Side-chain requirements of a nanobody designed against TDP-4-oxo-6-deoxy-alpha-D-glucose-3,4-oxoisomerase

The binder covers a surface of bacterial TDP-4-oxo-6-deoxy-alpha-D-glucose-3,4-oxoisomerase formed by strands and their adjoining loops, a highly charged helix, and the C-terminal tail of the sequence shown.

Target sequence: MRGGHAFKEQREFIVALSGSFNVFVDDGIHKQSFSLNRSYYGLYIPCGLWRQMENFSTNALALVLSSTKFIESDYIRDYNAFLKYRREYEKQHI

Starting nanobody (VHH): QVQLQESGGGLVQAGGSLRLSCAASGRTSSLSKIAWFRQTPGKEREFVAAIYPWVDKTLYADSVKGRLTISRGNAKNTVSLQMNVLKPDDTAVYYCAARERPFARRMKYWGQGTQVTVSS

In silico complex, binder last:
């Protein structure tokens, strides 16, 4: 398992172009794994969610579309920092 | 699809206790979070506590830790807020709110509120 992070504002769309893999998604409280194994649909990931890809088949190829260009300050790469970020998010009244 | 109804508010002296209840009806199995907020006139709603039914976890505002306890109620589809050692600063309208499905961003359902008044 590698490549885990969250974005504060960036959104992603992930498609399996070939093969299969799982996308693990985590909002700091709930966790779910989504299987991607077809090239004609994918998984939308809104901002503020931790995600990582795992269980790649031999010939898996993932396409990741991003809503913005690369912005280093938008990344949360440390899982404990992500949990702190989400704990404050969960206290909002909206 | 989901309706929330608060009850249990009222007038209580400082140091006293009160138990609020939030009854949910409709398609309640979709709710991933049920929370209490409170509001005094002229201020923004303030988070109090949340319960996450699917994973049986809770979350509290720092200002209420140790005094307020959110739990499942005895009746089906209810959530309780046990409030102990009440202070005048706890005077507010208390709202029950809920969010469906994990990974949703906003609280979608809100009750009408119940008044809690703590006299000195």
């Amino acid at each position: 398992m590698r490549g885990g992070h969250a974005f504060k504002e960036q959104r992603e769309f992930i498609v399996a172009l070939s093969g299969s893999f799982n996308v693990f998604v985590d909002d700091g409280i709930h966790k779910q794994s989504f299987s991607l194994n077809r090239s004609y649909y994918g998984l939308y990931i809104p901002c503020g969610l931790w995600r990582q890809m795992e269980n790649f088949s031999t010939n898996a190829l993932a396409l990741v579309l991003s809503s913005t260009k690369f912005i280093e300050s938008d990344y949360i790469r440390d899982y404990n920092a992500f949990l702190k970020y989400r704990r404050e998010y969960e206290k909002q009244h909206i | 699809q989901v309706q929330l109804q608060e009850s249990g508010g009222g007038l209580v002296q400082a140091g006293g206790s009160l138990r609020l209840s939030c009854a949910a009806s409709g398609r309640t199995s979709s709710l991933s979070k049920i929370a209490w907020f409170r509001q005094t006139p002229g201020k923004e709603r303030e988070f109090v506590a949340a319960i996450y039914p699917w994973v049986d976890k809770t979350l509290y505002a720092d200002s209420v830790k140790g005094r307020l306890t959110i739990s499942r109620g005895n009746a089906k589809n209810t959530v309780s807020l046990q409030m102990n050692v009440l202070k005048p600063d706890d005077t507010a309208v208390y709202y029950c709110a809920a969010r469906e499905r994990p990974f949703a961003r906003r609280m979608k359902y809100w009750g009408q509120g119940t008044q809690v008044t703590v006299s000195s």

Residues are numbered sequentially along each chain, not by an antibody scheme. All structures and binding outcomes are computed, and none of these binders has been made or assayed. Each variant derives from the reference, the best design up to that point, and is compared with it.

1. The replacement p.Arg105Leu alters a CDR3 arginine that grazes target Cys47 and Tyr89. The predicted verdict on binding: worsened. Leucine rests against target Tyr89, but binder Phe103 loses target Phe34, suggesting that the change disturbs nearby loop packing.

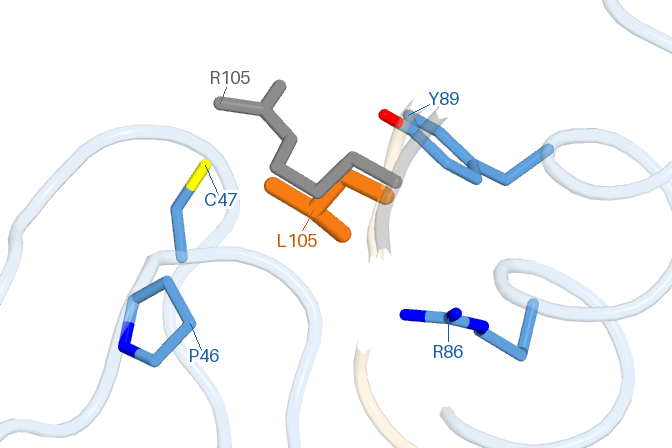
The p.Arg105Leu site, with the old side chain gray, the new one orange, and target residues, including Cys47 and Tyr89, blue. Each close-up shows one of several predicted models, with close polar atoms joined by dashes; some don't hold up in repeat predictions, and the text doesn't count them.

2. In CDR3, p.Arg99Leu removes an arginine that forms a salt bridge with target Glu90 while lying near the like-charged target Arg86. Given this replacement, the variant is expected to fall short of the reference in binding. Leucine finds no stable contact, so the bridge probably outweighs any repulsion.

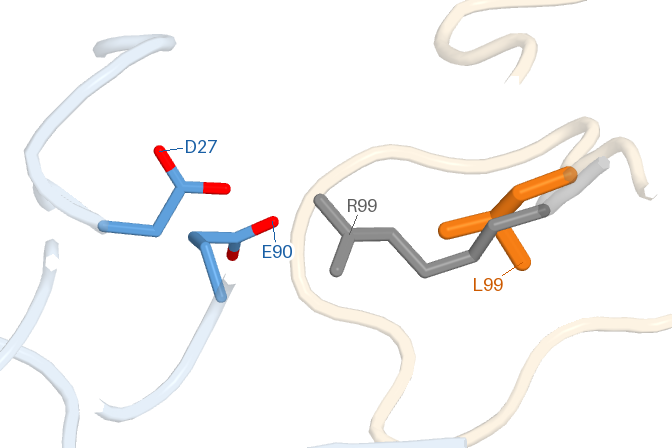
The p.Arg99Leu site with target Asp27 and Glu90.

3. The replacement p.Met107Ile alters a CDR3 methionine that only brushes target Ile94. In silico, it should raise affinity. Isoleucine packs against target His93 and Ile94 and forms a backbone-to-backbone hydrogen bond with the latter, perhaps because β-branching favors an extended main chain. This variant becomes the reference.

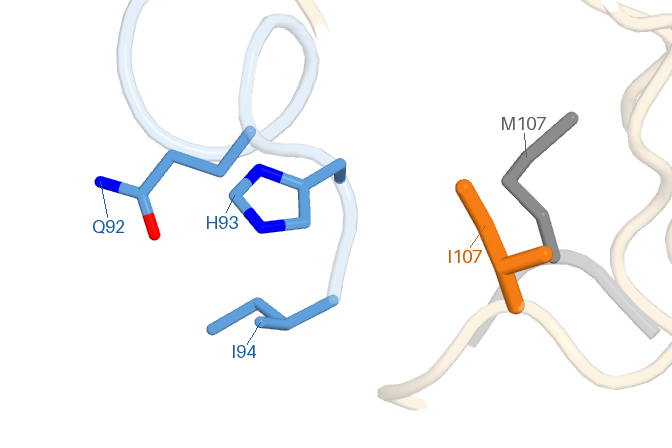
The p.Met107Ile site with target Gln92, His93 and Ile94.

4. With p.Phe103Tyr, a hydroxyl is added to the CDR3 ring that contacts target Val25, Asp26, Asp27, His30, Lys31, Gln32 and Leu49. The computed verdict on binding: worsened. Tyrosine hydrogen-bonds to target Gln32 but no longer packs against Asp26 or Lys31, suggesting that accommodating the hydroxyl compromises the fit.

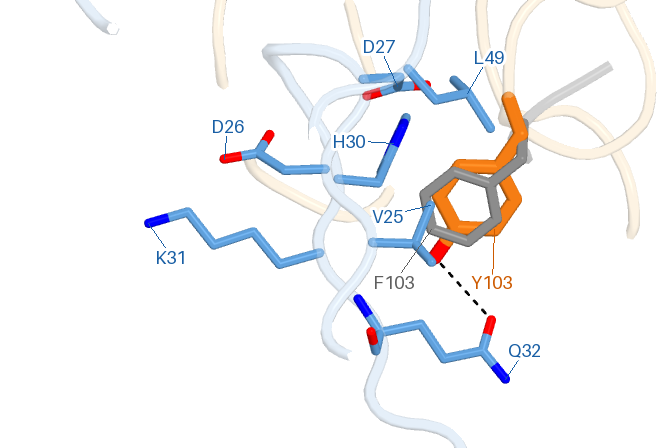
The p.Phe103Tyr site with target residues including Asp27, His30 and Gln32.

5. This variant combines p.Leu59Met, at a CDR2 leucine lying against target Arg87, Glu90 and Lys91, with p.Ala98Ile, at a CDR3 alanine without stable target contact. Given both, it is expected to surpass the reference in binding. Methionine contacts target Glu90 and Lys91, isoleucine grazes target Ile94, and binder Lys33 gains contacts with the tail. This comparison cannot apportion the benefit, and both replacements are carried forward.

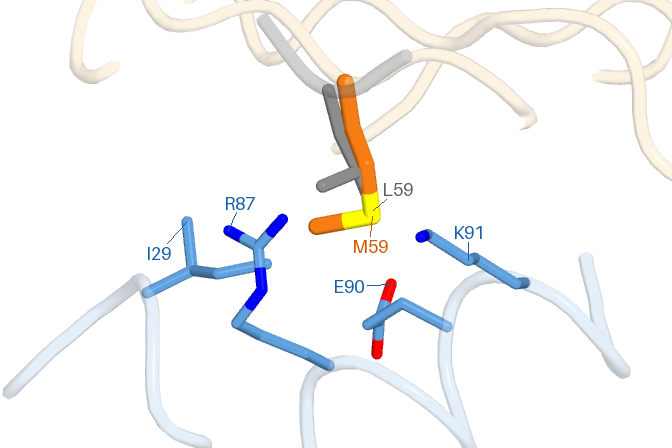
The p.Leu59Met site with target Ile29, Arg87, Glu90 and Lys91.

6. Here p.Ser32Pro, at a CDR1 serine grazing target His30, accompanies p.Phe103Tyr, at the ring spread across the target's strands and loops. In silico, the pair should lower affinity sharply. Proline has no lasting contact, and tyrosine retains only target Asp27 and Leu49. Reduced packing plausibly contributes, although the effect of proline is not isolated.

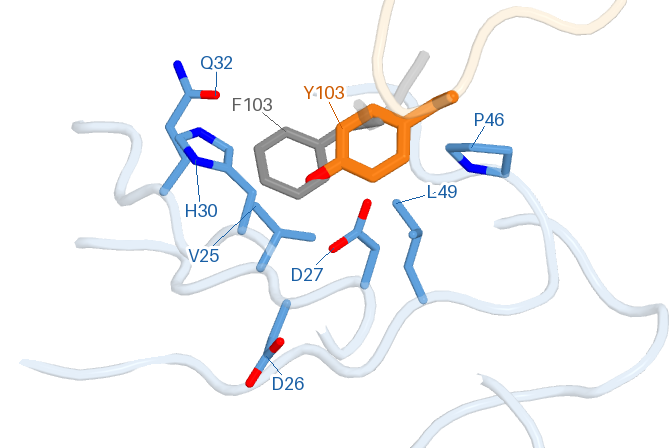
The p.Phe103Tyr site with target residues including Asp27, Pro46 and Leu49.

7. In CDR2, p.Tyr52Leu removes a tyrosine that packs against target Ile29 and Glu90 and hydrogen-bonds to the latter. The predicted verdict on binding: greatly worsened. Leucine keeps only target Ile29 and the binder shifts position, suggesting that the ring helps to seat it between loop and helix.

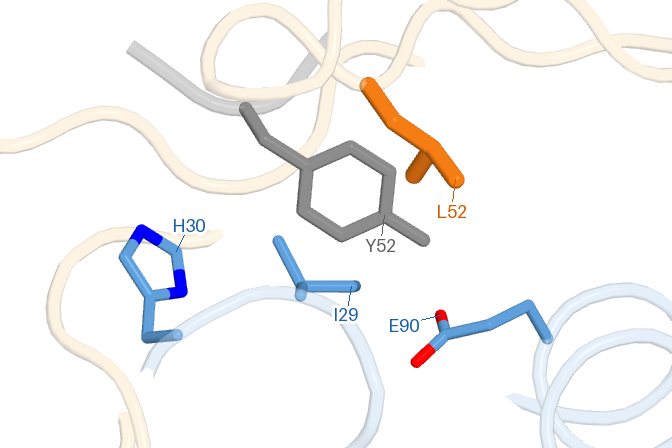
The p.Tyr52Leu site with target Ile29, His30 and Glu90.

8. The replacement p.Trp54Lys alters a CDR2 tryptophan resting on target His30. Given lysine here, the variant is expected to bind better than the reference. Lysine merely brushes that histidine, and the contacts do not explain the gain. The replacement is carried forward.

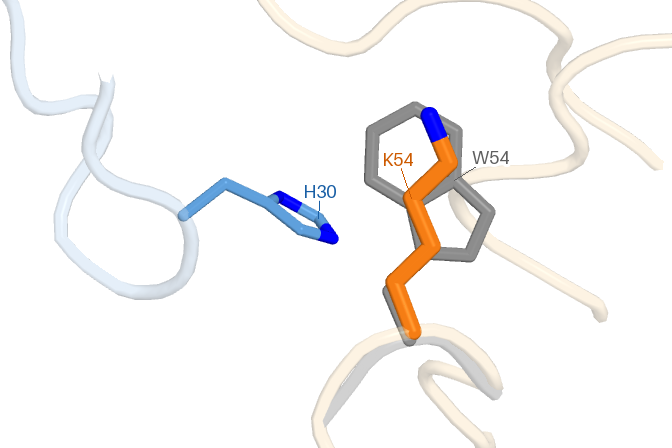
The p.Trp54Lys site with target His30.

9. With p.Phe103Met, a flexible chain replaces the ring that contacts target Val25 to Asp27, His30 to Gln32, Phe34 and Leu49. In silico, this should lower affinity. Methionine loses target Gln32, Phe34 and Leu49, probably because it lacks the ring's broad face.

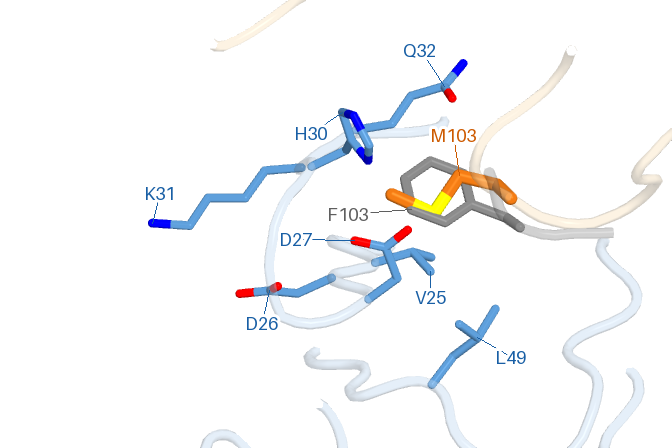
The p.Phe103Met site with target residues including Val25, Gln32 and Leu49.

10. This variant pairs p.Met59Tyr, at the methionine now against target Arg87, Glu90 and Lys91, with p.Pro102Gln, at a CDR3 proline touching target His30. The modelled verdict on binding: worsened. Glutamine keeps the histidine contact, tyrosine exchanges target Lys91 for Ile29, and binder Arg99 loses a salt bridge to target Asp27. Either replacement could be responsible.

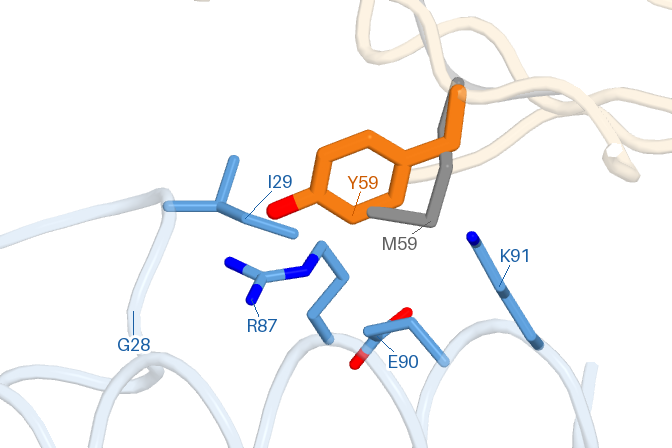
The p.Met59Tyr site with target residues including Ile29, Glu90 and Lys91.

11. Next, p.Met59Tyr is made alone, at the same methionine on the target helix. Given this replacement, the variant is expected to fall far short of the reference in binding. Tyrosine again trades target Lys91 for Ile29, and binder Ser32 loses its backbone hydrogen bond to target His30. A bulky ring appears to fit this position poorly.

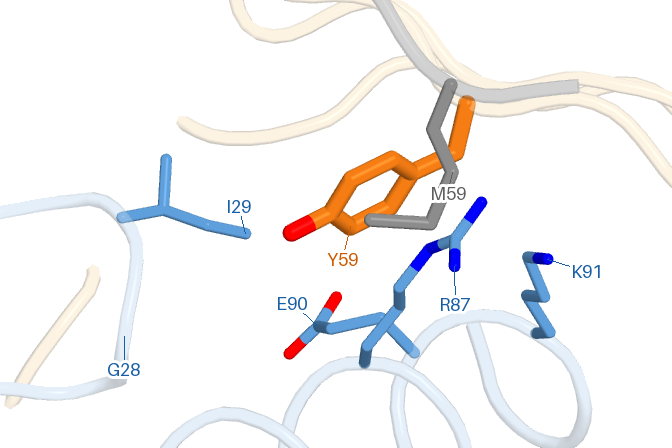
The single replacement p.Met59Tyr with target residues including Ile29, Arg87 and Lys91.

12. The replacement p.Met59Leu restores the starting residue where methionine meets target Arg87, Glu90 and Lys91. In silico, the reversion should lower affinity. Leucine touches the same residues, although binder Ala104 loses target Pro46. Methionine is thus favored in this background, perhaps because its unbranched chain adapts better to the helix.

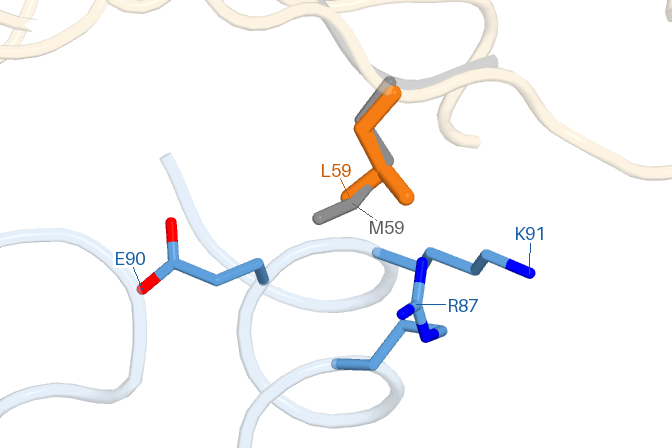
The p.Met59Leu site with target Arg87, Glu90 and Lys91.

13. In CDR1, p.Ser32Lys alters the serine whose backbone hydrogen-bonds to target His30. The predicted verdict on binding: greatly worsened. Lysine lies against the histidine but the bond is lost, suggesting that a small side chain lets the backbone approach more favorably.

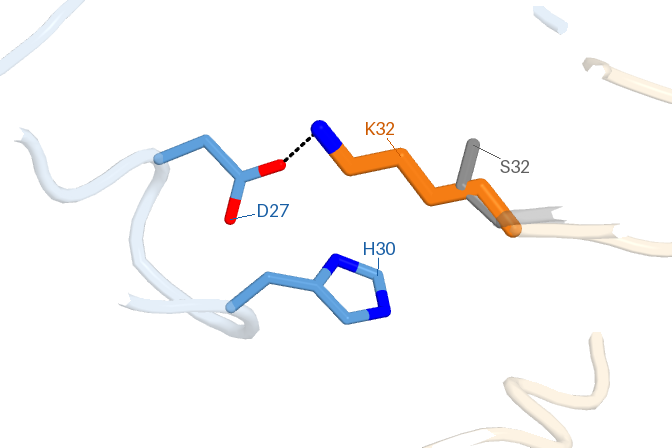
The p.Ser32Lys site with target Asp27 and His30.

14. The replacement p.Arg99Phe removes the arginine that now forms salt bridges with target Asp27 and Glu90 and touches target Ile94. Given phenylalanine, the variant is expected to bind far less well than the reference. No reliable binding arrangement emerges, so new contacts cannot be assigned. Lost charge pairing is a likely cause, as with leucine here.

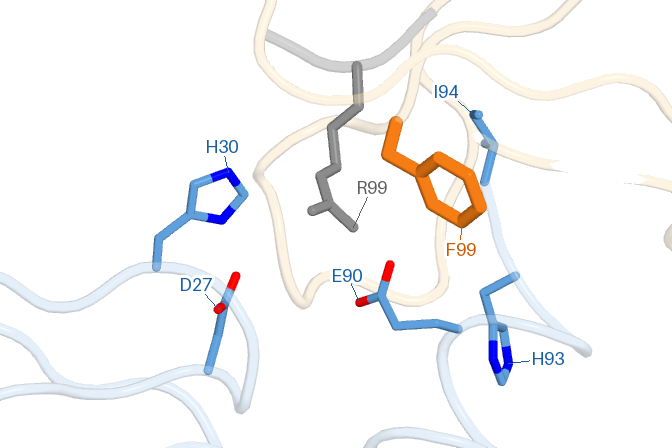
The p.Arg99Phe variant superposed on the reference pose, with target residues including Asp27, Glu90 and Ile94.

15. In CDR1, p.Lys33Phe replaces a lysine that forms a salt bridge with target Glu90, hydrogen-bonds to the target backbone at Glu90 and His93, and touches target Ile94. In silico, it should lower affinity sharply. The binder cannot be placed with confidence, plausibly because phenylalanine supplies neither the charge nor the hydrogen-bond donors.

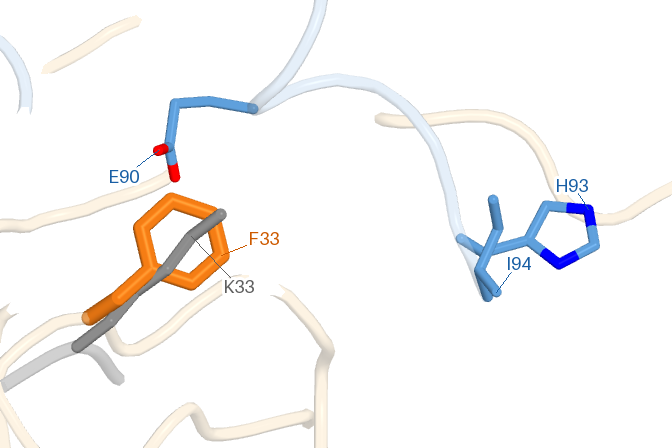
The p.Lys33Phe site with target Glu90, His93 and Ile94.

16. With p.Tyr52Ile, a branched aliphatic residue replaces the ring spanning target Ile29 and Glu90. The computed verdict on binding: greatly worsened. Like leucine, isoleucine retains only target Ile29, and binder Arg99 loses its bridge to target Asp27. The missing ring or its hydroxyl could account for the decline.

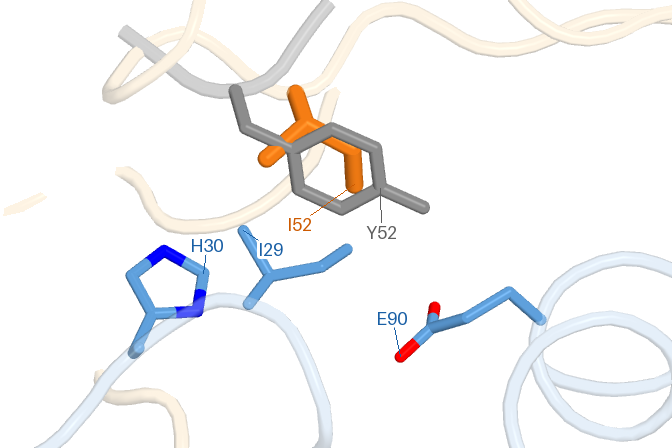
The p.Tyr52Ile site with target Ile29, His30 and Glu90.

17. The replacement p.Tyr52Phe removes only the hydroxyl that hydrogen-bonds to target Glu90. Given this change, the variant is expected roughly to equal the reference in binding. Phenylalanine still packs against target Ile29 and Glu90, implying that the ring matters more than the hydrogen bond. The reference keeps tyrosine.

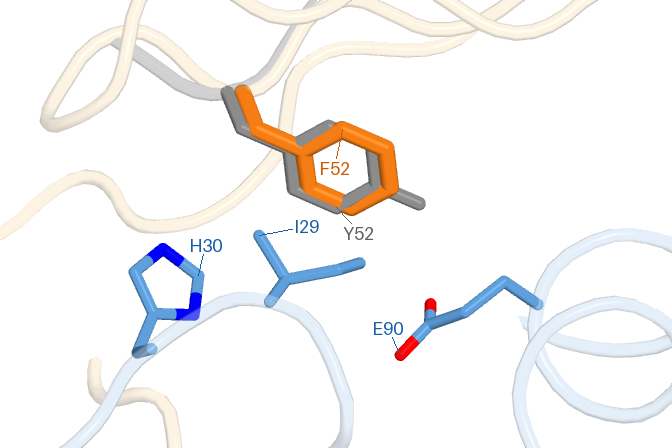
The p.Tyr52Phe site with target Ile29, His30 and Glu90.

18. With p.Lys33Leu, an uncharged chain replaces the lysine that engages target Glu90, His93 and Ile94. In silico, affinity should fall steeply. As with phenylalanine, the placement of the binder is uncertain, which suggests that hydrophobic bulk cannot substitute for the ammonium group.

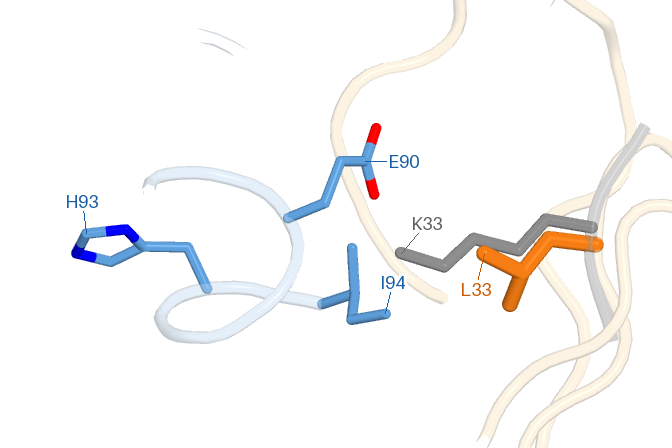
The p.Lys33Leu site with target Glu90, His93 and Ile94.

19. This variant combines p.Met59Gln, at the methionine against target Arg87, Glu90 and Lys91, with p.Ile98Phe, at the isoleucine grazing target Ile94. The predicted verdict on binding: essentially steady. Glutamine hydrogen-bonds to the backbone of target Arg87 and contacts target Lys91, while phenylalanine remains peripheral. Both replacements may be tolerated, or their effects may cancel, and neither is carried forward.

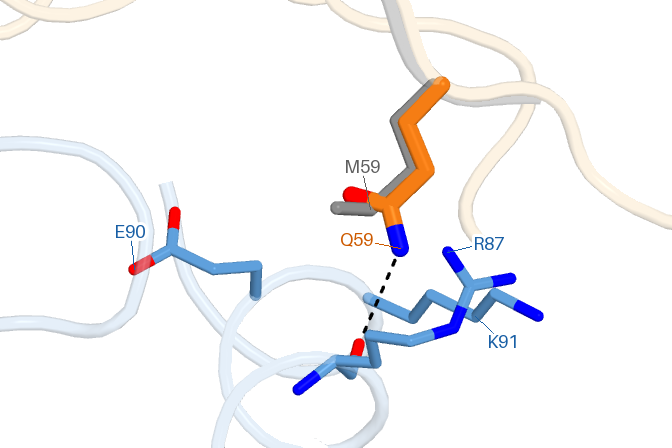
The p.Met59Gln site with target Arg87, Glu90 and Lys91.

The best design overall is variant 8, which carries p.Trp54Lys, p.Leu59Met, p.Ala98Ile and p.Met107Ile. It is predicted to bind far better than the starting nanobody, and its interface is modelled with confidence.

Final sequence: QVQLQESGGGLVQAGGSLRLSCAASGRTSSLSKIAWFRQTPGKEREFVAAIYPKVDKTMYADSVKGRLTISRGNAKNTVSLQMNVLKPDDTAVYYCAIRERPFARRIKYWGQGTQVTVSS

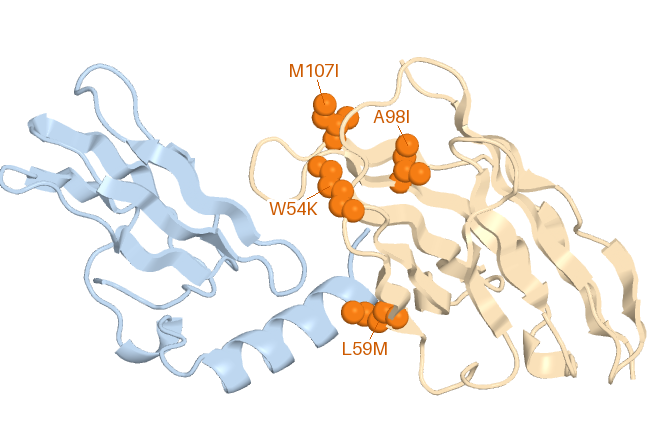
The final complex, with the target pale blue, the binder pale orange, and side chains that differ from the start as orange spheres.

Against this target, the predictions favor two positive charges and two aromatic rings. Binder Lys33 and Arg99 converge on target Glu90, with the lysine also bonding to the tail's backbone and the arginine reaching target Asp27. Binder Phe103 covers the strand and loop surface better than tyrosine or methionine does, while binder position 52 accepts either tyrosine or phenylalanine between target Ile29 and Glu90.

Around this core, the predictions favor a binder with serine at 32, lysine over tryptophan at 54, isoleucine over methionine at 107, and a flexible, unbranched chain at 59, either methionine or possibly glutamine. The separate value of binder Ile98 is unresolved. They argue against hydrophobic replacements at binder positions 33 and 99, aliphatic residues at 52, lysine at 32, tyrosine at 59 and leucine at 105.